Interviewer: The target is a bacterial CENP-V/GFA domain-containing protein, and the starting design is a 93-residue minibinder. What surface does it cover?

Target: MSLKKYNGSCHCGKIRYELDLDLSKGTSKCNCSYCSKVRNWSSMVKPNAFHLITGENELGSYQFGTKSATHQFCKNCGVRLFTKGHLEELGGAFISVSLATLDNVDLEELITSPLWYADGLHNNWRTQPSEIRHL

Starting binder: GKNYSLEEVAKILKEKPSSFNFYYIILALEFEDEPDLDEEMERVFELLMKLYREKSKKAEKELVELLNKNPRIKKLFLKIAYRVLFKRPYKDQ

In silico complex, binder last:
């Protein structure tokens, strides 16, 4: 499977972006407190694979804890779109993009993509939670 | 520091069933490899997924054999696998 170009947006359309993503490299969910509230299902890309097209002035930002990640949402419609962060494991900066905000992805592409779970609730980021059916 | 062989790293991956160790290795390989360059890198991704799913000596051996045939990919794999396996979890909570 190779990289594909996807378009993404918030619900109101004020924020739009382009993304080069290979879904076969994985998607992820987590049960930590923030991910549980936003129902996070995402894929991570290098920053140079992501291009904001419009709506920079409509982006809100949320940080908590160590403030090492910046969660960005549309100030007009409330949709959380992506998170900018840094992980040494990935070699530095990454963007985690909410798959729900992709506009031109087929359902089959999503359901056949690898899905990785993290147990952030129990601080076991490298382990799958004991329960995943509600994520 | 210690230098684990490729064989030892592959064994650690098989015996530590951490999903995110595999995920981060796969992602980092994608991040640091040149786009559209390498059918052999795609084979590495497939074998890493196979190793995670099957946790078998067969999948481990197939991964080691492929990487030994590909010195550039082997070097990148070991750099990344060391970084992933011996780093602390991300703390943003």
């Amino acid at each position: 499977m190779s990289l594909k170009k996807y378009n993404g947006s918030c619900h109101c359309g004020k924020i739009r972006y382009e993304l080069d993503l290979d879904l076969s490299k994985g998607t992820s969910k987590c049960n930590c407190s923030y991910c549980s509230k936003v129902r996070n299902w995402s894929s991570m890309v290098k920053p140079n694979a992501f291009h904001l097209i419009t709506g920079e002035n409509e982006l809100g930002s949320y940080q908590f804890g160590t403030k090492s990640a910046t969660h960005q949402f549309c100030k007009n419609c409330g949709v959380r779109l992506f998170t900018k962060g840094h992980l040494e494991e990935l070699g530095g900066a990454f963007i985690s993009v909410s798959l729900a905000t992709l506009d031109n992805v087929d359902l089959e592409e999503l359901i056949t993509s690898p899905l990785w779970y993290a147990d952030g609730l129990h601080n076991n980021w490298r382990t799958q939670p004991s329960e995943i059916r509600h994520l | 520091g210690k230098n684990y062989s490729l064989e030892e790293v592959a064994k650690i991956l098989k015996e530590k069933p951490s999903s995110f160790n595999f995920y981060y290795i796969i992602l980092a390989l994608e991040f640091e490899d040149e786009p559209d360059l390498d059918e052999e890198m795609e084979r590495v991704f497939e074998l890493l997924m196979k190793l995670y799913r099957e946790k078998s000596k067969k999948a481990e051996k197939e991964l080691v054999e492929l990487l030994n045939k590909n010195p550039r990919i082997k070097k990148l794999f070991l750099k990344i696998a060391y970084r992933v396996l011996f780093k602390r979890p991300y703390k943003d909570q």

Designer: It covers strands and neighboring short helices and loops, with hydrophobic target residues M44, L90 and W116 bordered by charged K25, E88, E89 and R126. The binder's second helix supplies most contacts, helped by its third and fifth. All structures and binding outcomes here are predictions from modeling, not measurements.

Interviewer: What happens with L to Y at position 27 and R to F at position 83?

Designer: Predicted affinity decreases sharply. Binder L27 lies against target M44 and L90, while R83 hydrogen-bonds to the backbone of target E88 and E89. Phenylalanine cannot make those bonds, but the variant has no reliable modeled pose, so the cause is uncertain.

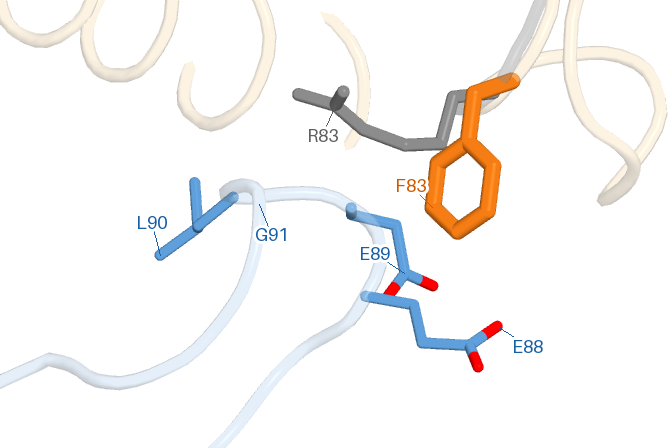
R to F at position 83 near target E88 and E89, with the variant laid onto the earlier pose; the old side chain is gray, the new orange and the target blue. The close-ups each come from a single predicted structure, whose polar contacts are dashed; the text counts only contacts that most of the models share.

Interviewer: And R to S at position 83 with R to L at position 88?

Designer: The predicted effect is negative. Serine hardly reaches target E88 and E89 and loses arginine's hydrogen bonds. Binder position 88 has no stable contact either way, making the shortened side chain at 83 the likelier cause.

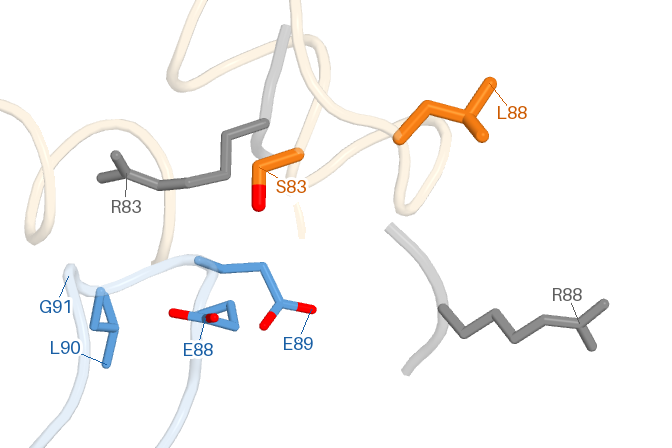
R to S at position 83 and R to L at position 88, with target E88 through G91.

Interviewer: What about F to Q at position 31 and Y to F at position 52?

Designer: Predicted affinity decreases. Binder F31 covers target M44, V45, K46 and L90, whereas glutamine meets only K46. Position 52 still touches target W116, so the lost hydrophobic coverage at 31 probably matters more.

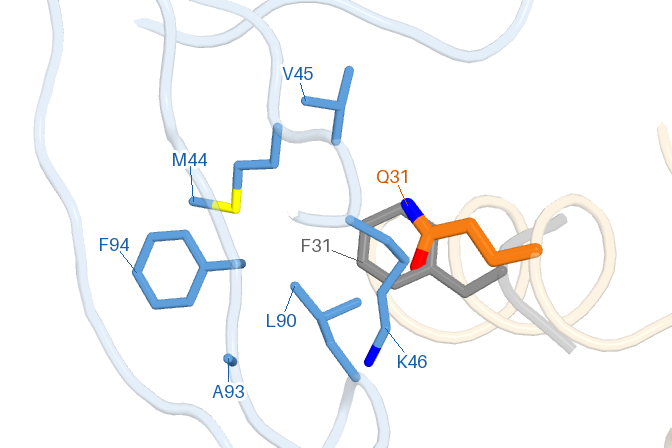
F to Q at position 31, beside target M44, V45, K46 and L90.

Interviewer: How about E to S at position 30 and F to W at position 31?

Designer: The predicted effect is positive, and this becomes the working design. Serine keeps the contact with target K25 while removing a negative charge near target D22. Tryptophan covers the same residues as phenylalanine with a larger ring system, though a backbone hydrogen bond to target K46 disappears. Either less repulsion or fuller packing could explain the gain.

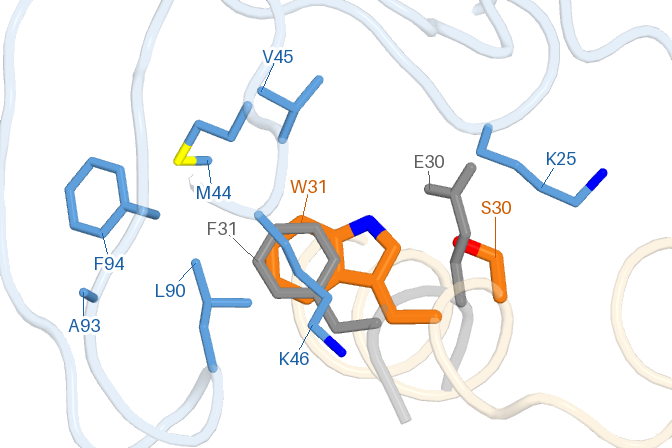
F to W at position 31 and E to S at position 30, with target K25, M44, K46 and L90.

Interviewer: What follows from P to A at position 17 and L to K at position 27?

Designer: Predicted affinity increases, and both substitutions carry forward. Lysine gives up leucine's contact with target L90 but stays against M44, adding hydrogen bonds to its backbone and to S43. Its long chain and polar tip seem suited to this edge of the hydrophobic patch. Alanine only grazes target W125 and R126, though removing proline may free the binder's loop.

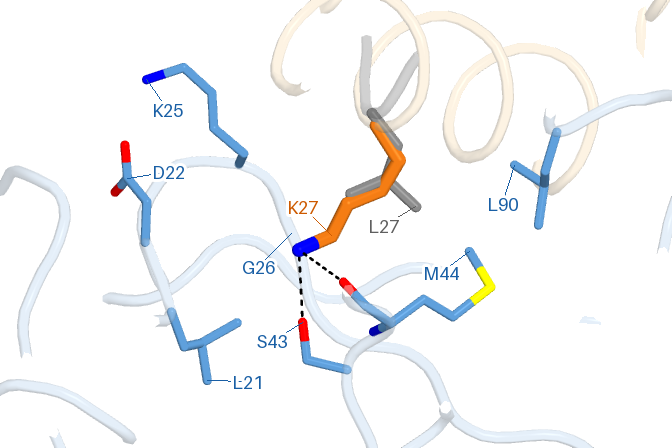
L to K at position 27, near target S43, M44 and L90.

Interviewer: And F to E at position 22 with K to R at position 87?

Designer: Here the predicted effect is negative. Arginine preserves the salt bridge to target E89 but loses lysine's packing there. Glutamate still touches target W116, although a charged group is probably a poorer partner for that ring than phenylalanine.

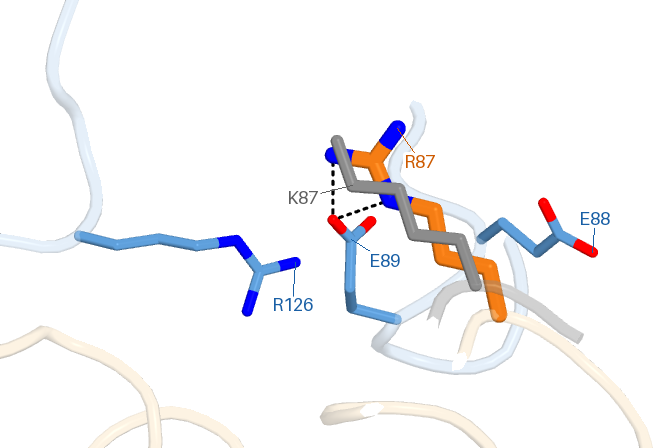
K to R at position 87, with target E88, E89 and R126.

Interviewer: What of Y to N at position 23 and Y to V at position 24?

Designer: There is a large decrease in predicted affinity. Binder Y23 spans target G26, T27, S28, M44 and W116, and asparagine retains only W116. Valine loses target M44 and L87. Shrinking both side chains probably leaves the center of the interface underfilled.

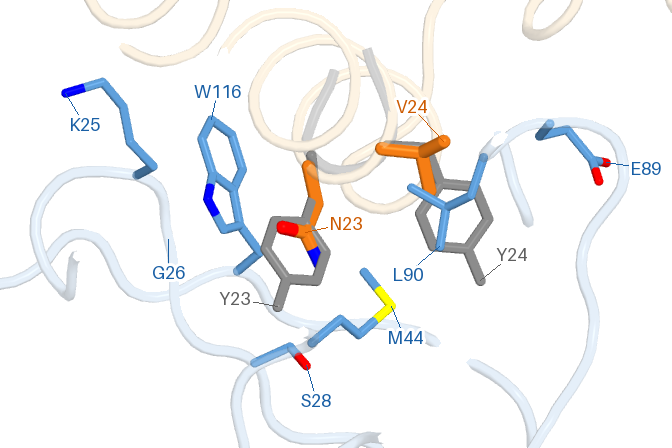
Y to N at position 23 and Y to V at position 24, with target S28, M44, L90 and W116.

Interviewer: What about K to N at position 16 and Y to L at position 24?

Designer: Predicted affinity increases, making this the working design. Leucine drops tyrosine's contacts with target L87 and E89 but keeps M44 and L90, good matches for an aliphatic side chain. Position 16 is peripheral before and after, yet the adjoining binder loop rearranges, and A17 gains a backbone hydrogen bond to target W116. Neither substitution can be credited alone.

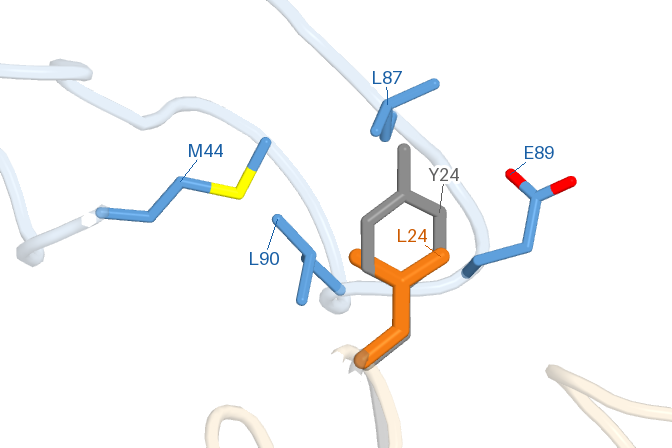
Y to L at position 24, among target M44, L87, E89 and L90.

Interviewer: How does I to E at position 26 fare with R to Y at position 83?

Designer: The predicted effect is strongly negative. Binder I26 rests on target K25, and R83 bonds to the backbone of target E88 and E89. The variant yields no trustworthy pose, so its contacts are unknown, though tyrosine is unlikely to reproduce arginine's bonding.

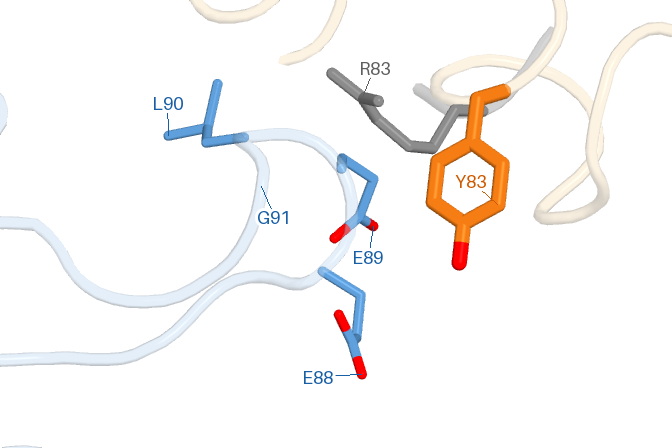
R to Y at position 83, near target E88 through G91.

Interviewer: And S to N at position 19 with Y to H at position 23?

Designer: Predicted affinity decreases steeply. Position 19 shifts from target R126 and T127 to W116. Histidine gains a hydrogen bond to target W116 but loses T27, S28 and tyrosine's bond to the M44 backbone. The shorter ring may be unable to span this surface.

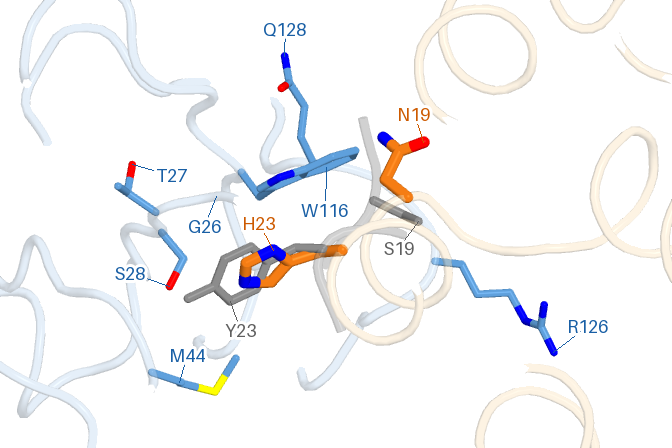
Y to H at position 23 and S to N at position 19, with target S28, M44, W116 and R126.

Interviewer: What about F to Y at position 22 and F to Q at position 45?

Designer: The predicted effect is negative. Position 22 stays against target W116. Glutamine, in the third helix, trades packing on target K25 for hydrogen bonds to K25 and the S24 backbone. Such bonds compete with water and may not repay the lost nonpolar contact.

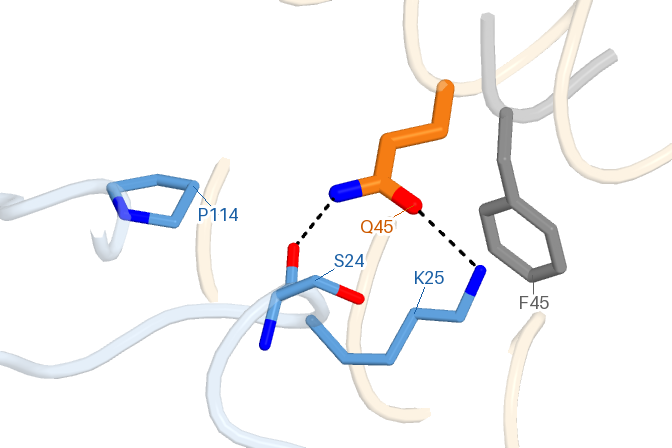
F to Q at position 45, with target S24, K25 and P114.

Interviewer: And N to F at position 21 with Y to F at position 52?

Designer: Predicted affinity decreases. Binder N21 hydrogen-bonds to the backbone of target W125, whereas phenylalanine merely rests against W125 and R126. Without its hydroxyl, position 52 loses a bond to the target L115 backbone, along with its P114 contact. Both polar groups plausibly help anchor the binder.

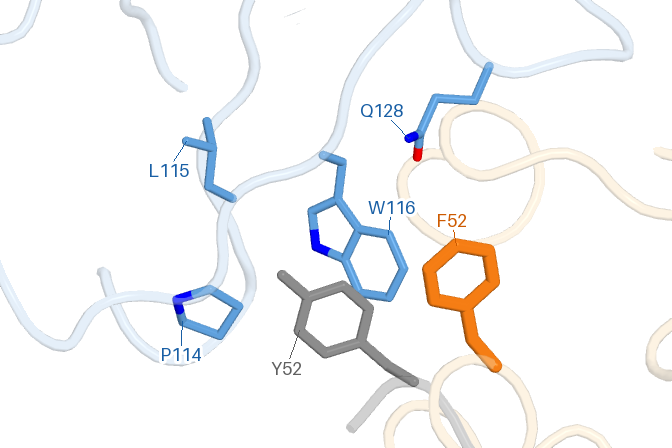
Y to F at position 52, beside target P114, L115 and W116.

Interviewer: How about Y to K at position 23 and K to R at position 27?

Designer: The predicted effect is negative and large. Lysine at 23 bonds to target S28 and touches W116 but abandons G26, T27 and M44. Arginine keeps the bond to target S43 and switches from bonding the M44 backbone to that of K25 and G26. Losing tyrosine's broad coverage is the likelier problem.

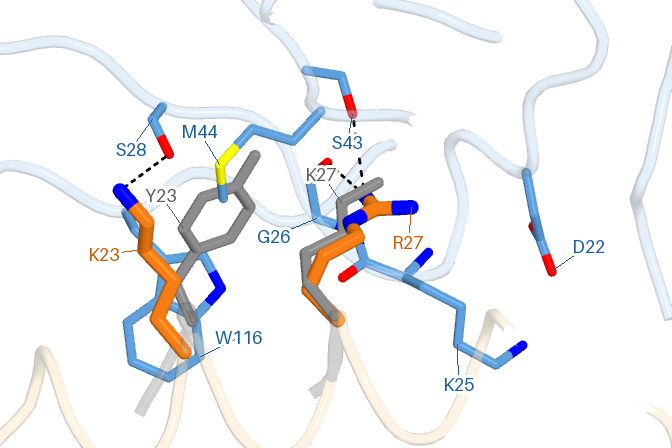
K to R at position 27 and Y to K at position 23, with target K25, S28, S43, M44 and W116.

Interviewer: What happens with A to S at position 17 and A to G at position 28?

Designer: Predicted affinity decreases greatly. Position 17 loses its backbone bond to target W116 and only brushes R126. Position 28 scarcely meets the target either way, although glycine may destabilize the second helix. These small contact changes don't fully explain the drop.

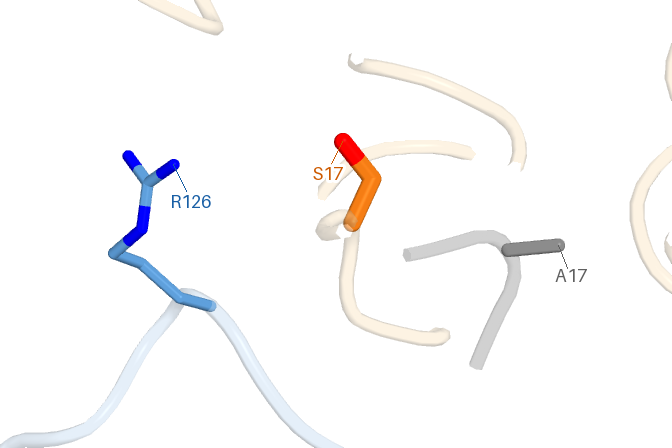
A to S at position 17 near target R126, with the old binder laid onto the new pose.

Interviewer: And L to I at position 24 with M to F at position 49?

Designer: A strongly negative effect is predicted. Isoleucine retains target M44 and L90 and adds E89, while phenylalanine keeps methionine's partners, target P114 and W116. The binder's loop contacts shift, but the cause is unclear. Isoleucine, like valine, branches near the backbone and may suit this helix poorly.

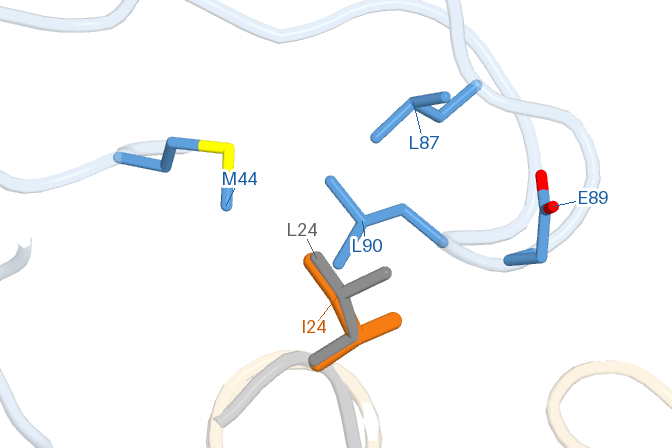
L to I at position 24, among target M44, L87, E89 and L90.

Interviewer: What about F to L at position 20 and M to D at position 49?

Designer: Predicted affinity decreases. Leucine keeps target A118 but loses phenylalanine's contacts with S28 and W125. Aspartate hardly reaches target P114 and W116, where methionine fits closely. Both substitutions probably sacrifice useful nonpolar packing.

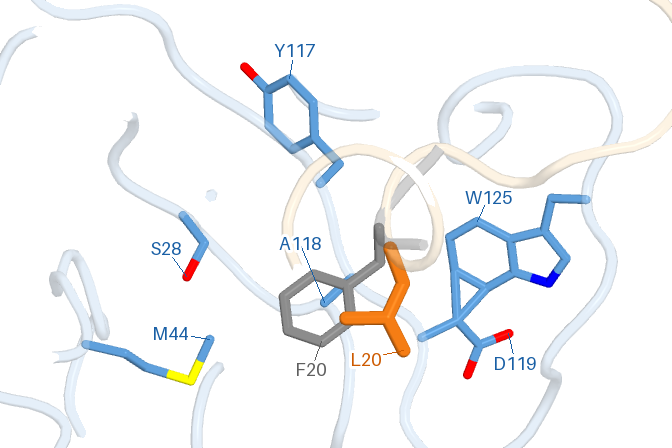
F to L at position 20, with target S28, A118 and W125.

Interviewer: Which design comes out best overall?

Designer: The working design, with N16, A17, L24, K27, S30 and W31. Its predicted affinity is far above the starting design's, and its interface is modeled with confidence.

Final binder: GKNYSLEEVAKILKENASSFNFYLIIKALSWEDEPDLDEEMERVFELLMKLYREKSKKAEKELVELLNKNPRIKKLFLKIAYRVLFKRPYKDQ

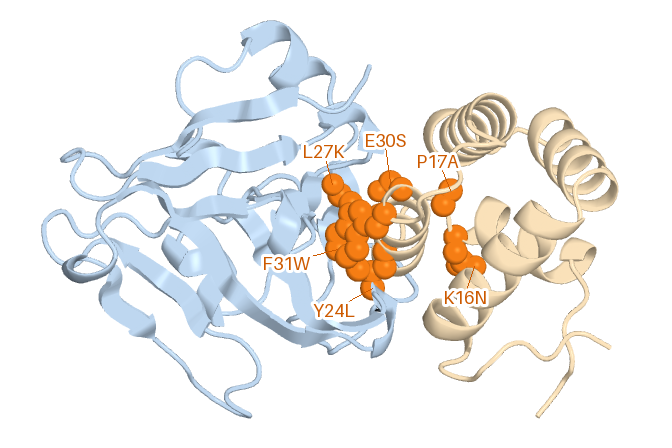
The final complex, with the target pale blue, the binder pale orange and side chains that differ from the start as orange spheres.

Interviewer: So what does this target want from a binder?

Designer: The substitutions come in pairs, so individual preferences are inferences. The predictions favor binder Y23 bridging target S28, M44 and W116, with leucine at 24 and a large aromatic at 31 covering target M44 and L90. Binder F20, F22, F45 and M49 supply the surrounding nonpolar packing.

They also favor polar groups that reach the target's backbone: binder N21 to W125, K27 to M44, Y52 to L115, and R83 to E88 and E89. Binder position 30 seems best small and neutral near target D22. They weigh against replacing Y23 or R83, valine or isoleucine at 24, glycine at 28, and acidic side chains facing target W116.